The target was a LysR family transcriptional regulator from Klebsiella pneumoniae.

Target sequence: MRPVLDFNALKIFIAVVERDSFVGASKALEMPTSNVSRCISQLEDKLNLQLIERSTRHMKLTQAGHLLYTRAKPLLGST

Starting nanobody, numbered sequentially along the chain: QVQLVESGGGSVQAGGSLRLSCAASGKIPETYAMGWFRQAPGKEREGVAALFPEFGRTYYADSVKGRFTVSLDNAKNTVYLQMNSLKPEDTALYYCAAMDFLYFFLGLDGPDAYWGQGTQVTVSA

Structure prediction before any mutation:
Amino acid sequence: MRPVLDFNALKIFIAVVERDSFVGASKALEMPTSNVSRCISQLEDKLNLQLIERSTRHMKLTQAGHLLYTRAKPLLGST
Amino acid sequence: QVQLVESGGGSVQAGGSLRLSCAASGKIPETYAMGWFRQAPGKEREGVAALFPEFGRTYYADSVKGRFTVSLDNAKNTVYLQMNSLKPEDTALYYCAAMDFLYFFLGLDGPDAYWGQGTQVTVSA
């Protein structure tokens, strides 16, 4: 089947969640932080969901972000 | 075991409209996406439109945005696809499906996905 998302988009999101920062994910993935942020925004646009709240104090998962993480992590781990 | 039964397919001239129906025989988890896929000859099956009840959101493929509308009648356990301004490129076998929303987006056949038999839509120039 033709996908709307690919696994790379989910891997980037998972890295951001597990590192609790865009910078931490940037280092782990060896990607510029701006590219990590852009990939997350594109993922949010494709799903029509806000996954991460980007407040000035803290990065926070939304409820949808938590649901995506809990479901995507086992999928990527089982491959 | 839930069964999905599609109806409403047929032949129409370009610019015409069709309404597809998908009746479910049982309860579909609210965590599932419910919607429509299509497959043209020689092409990959692709997601067309879906409802995500858990998130209160809908998805439309870019090729059908503004022309197709997906809806759900909970009382009848039925998902509809209203197809307006049909083009020859919309010609395909249309499948109703229900699956985990992530499998829908990844284009994967999930372990507990429900699929209909498919209904043919043919749009002549």
């Amino acid at each position: 089947m033709r996908p709307v998302l690919d696994f790379n988009a989910l891997k980037i999101f998972i890295a951001v969640v597990e590192r609790d920062s865009f910078v931490g994910a940037s280092k782990a993935l060896e990607m510029p932080t701006s590219n990590v942020s852009r990939c997350i925004s594109q993922l949010e646009d494709k799903l029509n969901l806000q996954l991460i709240e980007r407040s000035t104090r803290h990065m926070k998962l939304t409820q949808a972000g938590h649901l995506l993480y809990t479901r995507a992590k086992p999928l990527l781990g089982s491959t | 075991q839930v069964q999905l039964v599609e109806s409403g397919g047929g032949s129409v001239q370009a610019g015409g409209s069709l309404r597809l129906s998908c009746a479910a025989s049982g309860k579909i988890p609210e965590t599932y996406a419910m919607g429509w896929f299509r497959q043209a000859p020689g092409k990959e099956r692709e997601g067309v439109a879906a409802l995500f009840p858990e998130f209160g959101r809908t998805y439309y493929a870019d090729s059908v945005k503004g022309r197709f509308t997906v809806s759900l009648d909970n009382a009848k356990n039925t998902v509809y696809l209203q197809m307006n301004s049909l083009k020859p490129e919309d010609t395909a076998l249309y499948y109703c499906a229900a699956m985990d929303f992530l499998y829908f987006f990844l284009g994967l056949d999930g372990p507990d996905a429900y699929w209909g038999q498919g209904t043919q839509v043919t749009v002549s120039a």

All structures and binding outcomes here are computed predictions, with no experimental measurements behind them.

## Candidate 1

The starting design, which served as the reference, received F55I+Y59F in CDR2. F55 had packed against target L49, A64 and L67, and Y59 against target V4.

The model indicated a much weaker interface. No reliable pose emerged. Loss of the broad ring at 55 or the hydroxyl at 59 may have been responsible, but the mutations were not tested separately.

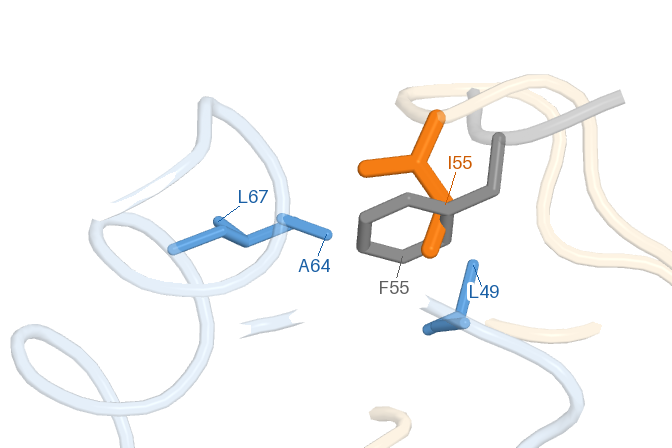
F55I near target L49, A64 and L67, with the old side chain in gray, the new one in orange and target residues in blue. Throughout, dashed lines are the polar contacts of just the one model drawn; the text counts only contacts that most of the models share.

## Candidate 2

D109F replaced a CDR3 aspartate that only grazed target M1.

The mutation seemed not to matter for predicted binding, and the reference was retained. F109 packed against M1, but added contact with this probably flexible chain end appeared to be worth little.

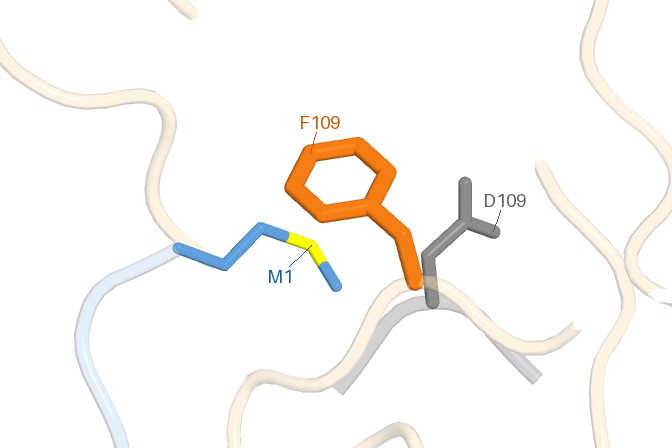
D109F beside target M1.

## Candidate 3

F105R+G107E introduced charges into CDR3. F105 had formed backbone hydrogen bonds with target V4 and L5 while packing against them and L47. G107 had lightly touched target M1, R2 and P3.

This candidate was predicted to bind far more loosely and had no dependable pose. Arginine probably suited the nonpolar patch poorly, although loss of glycine's flexibility could also have contributed.

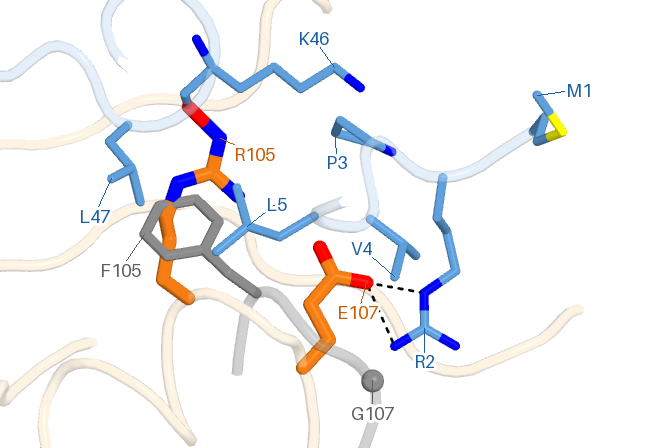
F105R+G107E with target M1 through L5, K46 and L47.

## Candidate 4

R57Y+D100W altered CDR2 and CDR3. R57 had hydrogen-bonded to the backbone of target N48 and packed against L49, while D100 had formed a salt bridge with target R71.

The variant was expected to bind much less tightly than the reference, and its placement was uncertain. Tryptophan could not supply the salt bridge, and tyrosine may not have reproduced arginine's hydrogen bond. Either loss could have mattered.

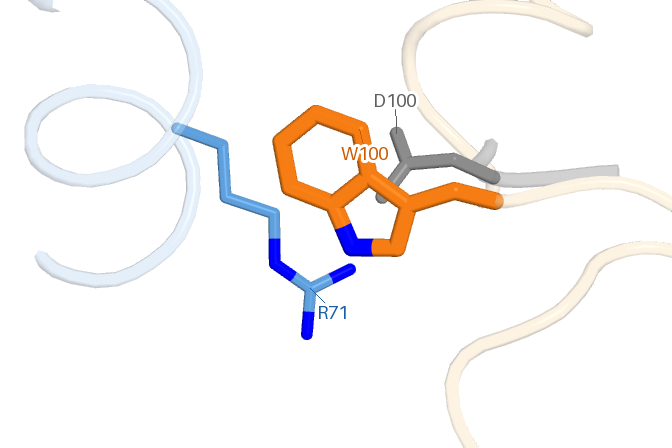
D100W near target R71, with the variant laid onto the earlier design's pose.

## Candidate 5

L106V+L108F changed neighbouring CDR3 leucines. L106 had rested against target L5, D6, F7 and L10, whereas L108 had only brushed target M1 and F7.

The modelled interface weakened, and no trustworthy pose was obtained. Valine may have been too short to fill the space left by L106, or F108 may have crowded the loop.

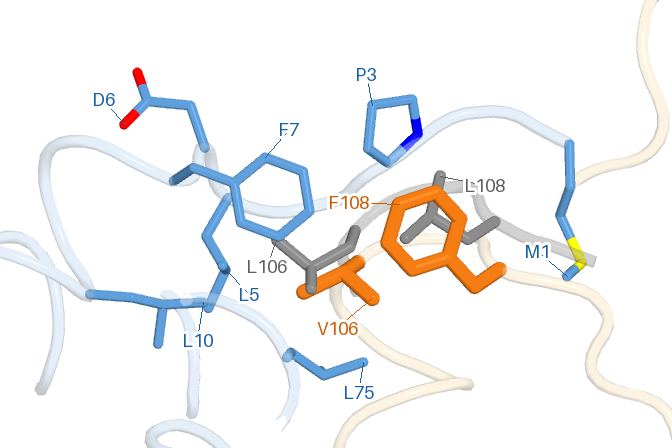
L106V+L108F with target M1, P3, L5, D6, F7, L10 and L75.

## Candidate 6

A33M lengthened a CDR1 side chain that had no persistent target contact.

The mutation appeared to help predicted binding greatly, and this candidate became the reference. M33 made no persistent contact either, but the interface rearranged. Binder T31 shifted its packing from target R71 to L67, and binder F52 met target L49. Target M1 left binder F37 and R45 and formed a backbone hydrogen bond with binder G47. The effect was presumably indirect, perhaps through internal packing that supported the binding loops.

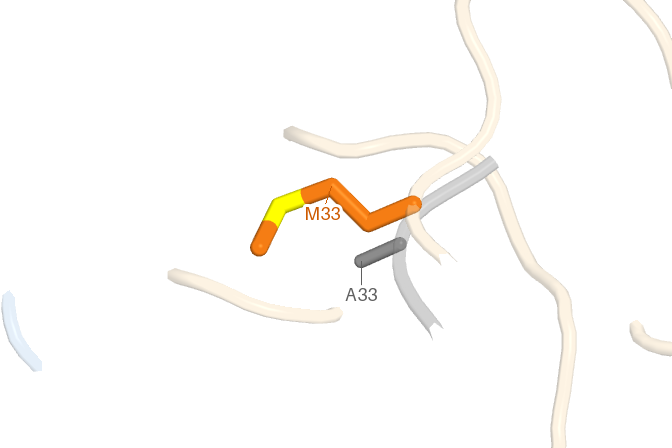
A33M, with no target residue close enough to be drawn.

## Candidate 7

D100Y+L108Q was made in CDR3 of the A33M reference. D100 had paired with target R71, while L108 had no lasting target contact.

Binding was predicted to be far looser, and the nanobody adopted a different pose. Y100 hydrogen-bonded to target D6 and packed against D6 and K46, while Q108 grazed target L49. Losing the salt bridge may have released the original orientation, although a role for Q108 could not be excluded.

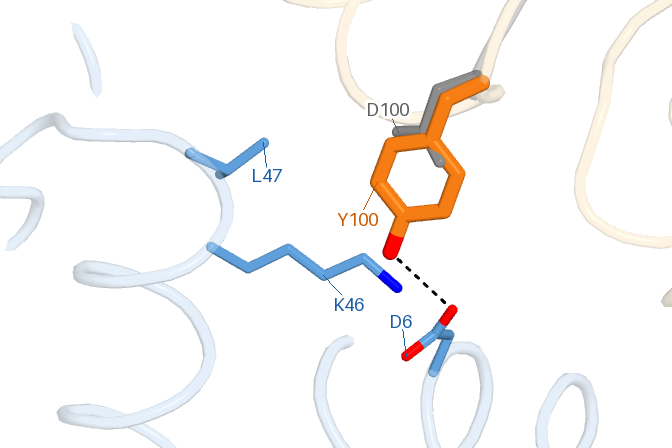
D100Y near target D6, K46 and L47, with the old binder laid onto the new pose.

## Candidate 8

F101L replaced a CDR3 ring that had lain against target L67, L68 and R71.

The variant was computed to bind much less tightly than the reference and could not be placed with confidence. Since leucine is also hydrophobic, this single mutation suggested a need for the ring's size or flat shape, which can cover leucines and lie along an arginine side chain.

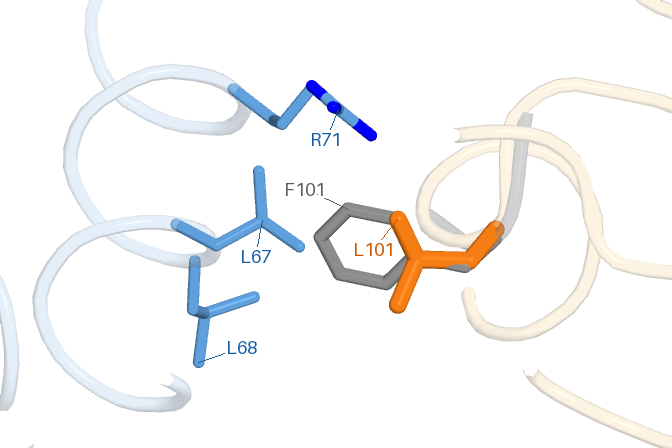
F101L with target L67, L68 and R71.

## Candidate 9

Y59S+L102Y altered CDR2 and CDR3. In the reference, Y59 had packed against target M1 and L47 and hydrogen-bonded to the L47 backbone. L102 had contacted target L10, R71, A72 and L75.

The model gave a much weaker interface and a shifted pose. S59 merely brushed target L75. Y102 hydrogen-bonded to the backbone of target D6 and L10 and packed against L10, L43, L47 and L68. Binder F52 lost target L49, and binder E54 and F55 lost target Q63. A bulkier residue at 102, a smaller one at 59, or both may have unseated CDR2.

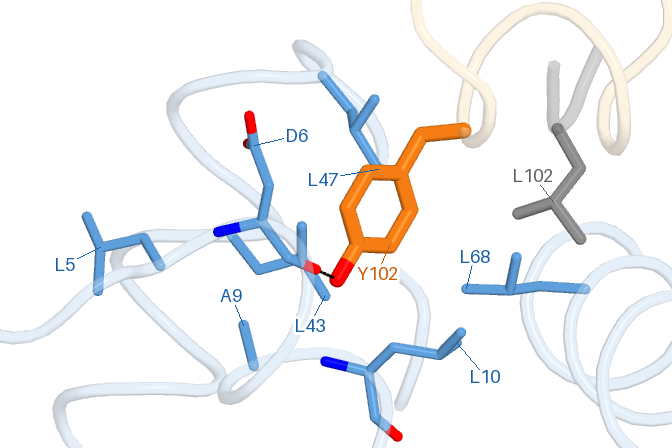
L102Y with target L5, D6, A9, L10, L43, L47 and L68.

## Candidate 10

D100E+F101Y made conservative changes in CDR3. D100 had formed the salt bridge with target R71, and F101 had covered target L67, L68 and R71.

The pair seemed to hurt predicted binding severely. E100 held no stable contact, and Y101 retained only R71. The contacts gained with A33M disappeared, and binder F37 and R45 returned to target M1. Charge alone thus appeared insufficient to secure the salt bridge, though the longer acid and the added hydroxyl could each have disturbed the fit.

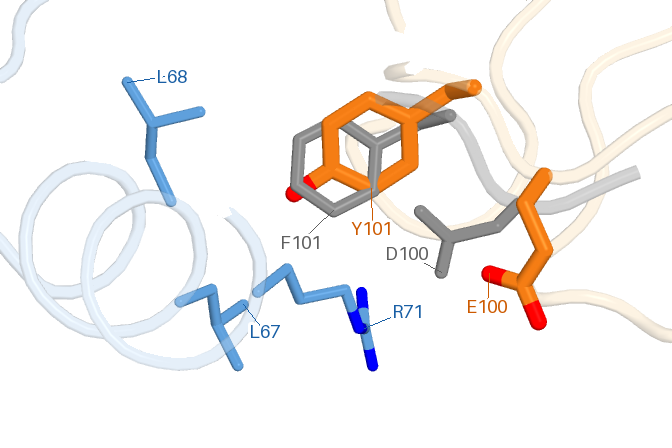
D100E+F101Y with target L67, L68 and R71.

## Candidate 11

F105L replaced the CDR3 ring that had packed against target V4, L5 and L47, at a position whose backbone hydrogen-bonded to V4 and L5.

This candidate was predicted to bind more tightly and became the reference, carrying A33M+F105L. L105 preserved all of those interactions. Elsewhere, binder T31, F52 and L102 lost their packing against target L67, L49 and L10, respectively. The contacts did not explain the gain, but a compact leucine may have fitted more comfortably beside the paired backbones.

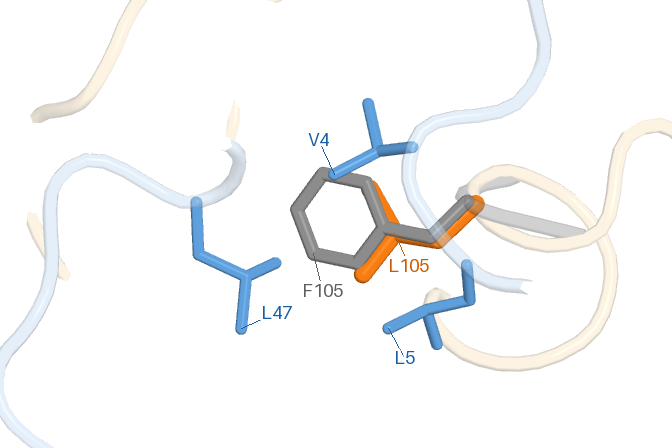
F105L with target V4, L5 and L47.

## Candidate 12

A50L+L105M altered CDR2 and CDR3. A50 had only just reached target M1, while L105 had packed against target V4, L5 and L47 and paired with the V4 and L5 backbone.

The variant was expected to bind far less tightly than the reference. L50 made no steady contact. M105 packed against target P3, L5 and L47 but lost the hydrogen bond to V4. Binder E54 gained a salt bridge to target R71, while binder R57 lost its bond to target N48, and binder F55 and F101 lost some packing. Either mutation could have displaced the loops.

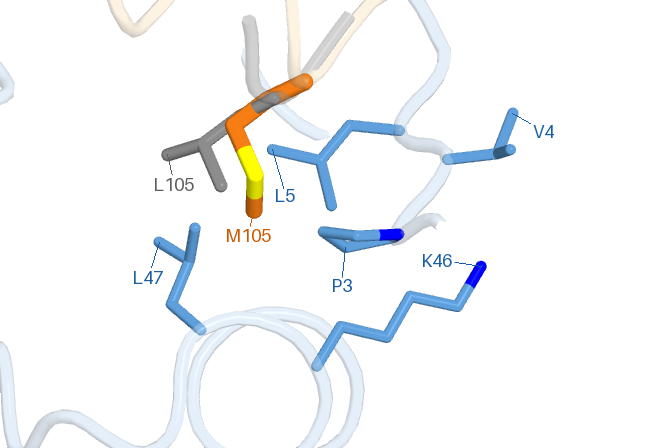
L105M with target P3, V4, L5, K46 and L47.

## Candidate 13

G107L added a side chain to a CDR3 position that had grazed target P3.

The model left the interface about as strong as before, so the reference stood. L107 packed against target M1, R2 and P3, and binder Y59 gained target V4, but binder L106 lost target L10. These changes may have cancelled, or extra packing at the target's N-terminus may again have offered little.

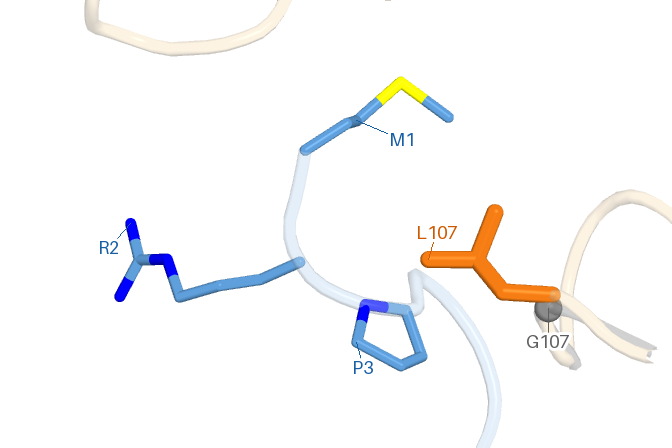
G107L with target M1, R2 and P3.

## Candidate 14

L105Y restored a ring at the CDR3 position where leucine had engaged target V4, L5 and L47.

The mutation seemed to hurt predicted binding. Y105 kept the same packing partners and backbone hydrogen bonds, and binder A50 gained packing against target M1, so the contacts offered no clear explanation. Leucine had now outperformed both phenylalanine and tyrosine, suggesting that the site preferred a smaller aliphatic side chain.

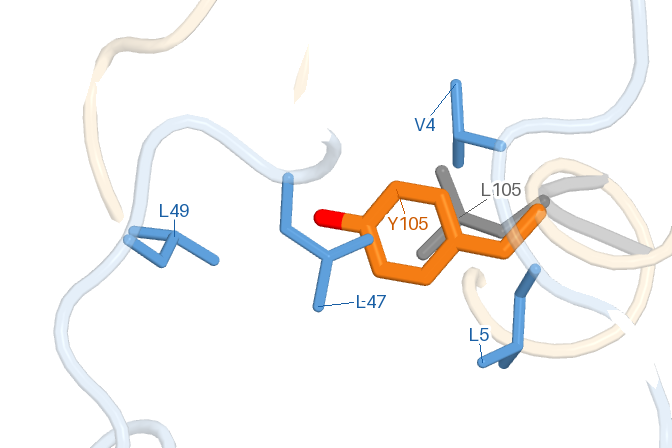
L105Y with target V4, L5, L47 and L49.

## Candidate 15

A50I enlarged the CDR2 alanine that had lightly touched target M1.

Binding was computed to be far looser. I50 made no lasting target contact. Target M1 lost its hydrogen bond to binder G47 and its packing against binder A61, and met binder F37 instead. Binder E54 gained target L67, while binder F55 lost target Q63. Bulk at 50 probably disrupted the seating of M1, which suggested that A50L could also have contributed to the result for candidate 12.

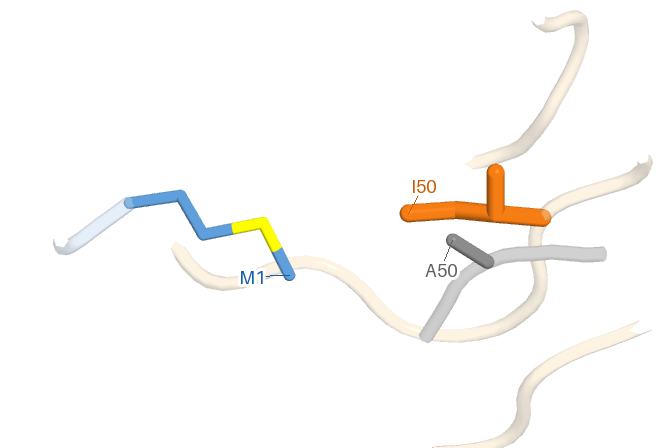
A50I near target M1.

## Candidate 16

E54L+F104M altered CDR2 and CDR3. In the reference, E54 had only skimmed target Q63 and L67, and F104 had skimmed target M1.

The variant was predicted to bind more tightly and became the reference. L54 still touched Q63 and L67 only lightly, and M104 had no steady contact. Removing a charge beside L67 may have helped, but the contacts did not account for the gain, and neither mutation could be credited alone.

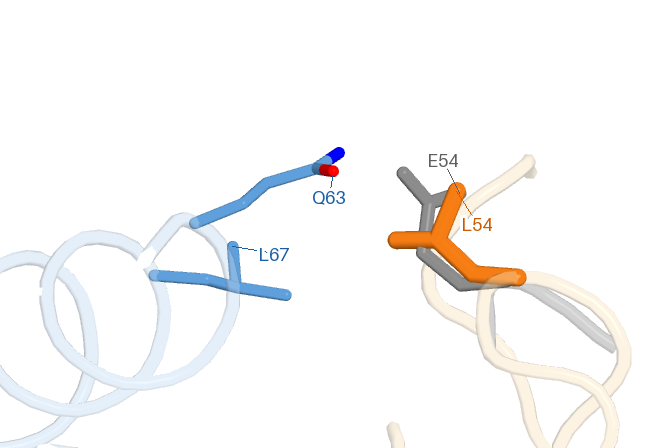
E54L with target Q63 and L67.

## Final design and target preferences

The best design was candidate 16, carrying A33M+E54L+F104M+F105L. It had a confidently modelled interface and was predicted to bind far better than the starting nanobody.

Final sequence: QVQLVESGGGSVQAGGSLRLSCAASGKIPETYMMGWFRQAPGKEREGVAALFPLFGRTYYADSVKGRFTVSLDNAKNTVYLQMNSLKPEDTALYYCAAMDFLYMLLGLDGPDAYWGQGTQVTVSA

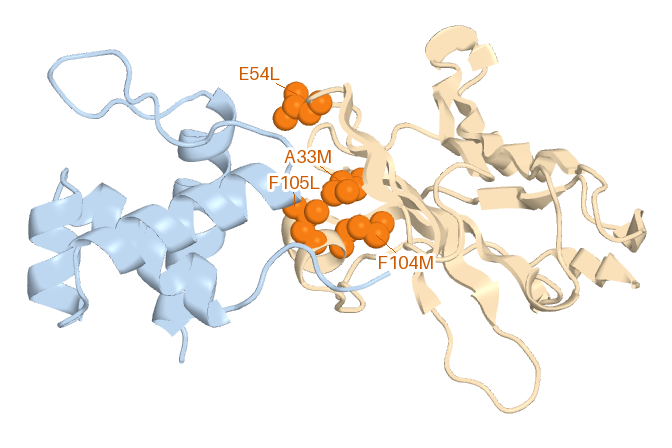
The final complex, with the target in pale blue, the binder in pale orange and side chains that differ from the start as orange spheres.

The predictions favored a largely hydrophobic interface held in register by hydrogen bonds and a salt bridge. In CDR3, D100 supplied a short acid for target R71, F101 a flat ring for target L67, L68 and R71, and L102 an aliphatic side chain for target R71, A72 and L75. L105 paired with the backbone of target V4 and L5 and packed against them and L47, while L106 covered target L5, D6, F7 and L10.

In CDR2, F55 laid a ring against target L49, Q63, A64 and L67, and R57 and Y59 hydrogen-bonded to the backbone of target N48 and L47, respectively. Binder T31 engaged target L67 and R71, and binder G47 and A61 held target M1. Evidence for the preferred side chains at binder positions 55, 57, 59, 100, 102 and 106 came only from paired mutations and was therefore less certain.

The predictions also favored methionine at binder position 33, apparently as indirect support, and leucine at 54 together with methionine at 104. They disfavored bulk at 50, leucine in place of the ring at 101, aromatics at 105 relative to leucine, and every combination that replaced D100. Extra packing against the target's N-terminus from 107 or 109 brought no predicted benefit.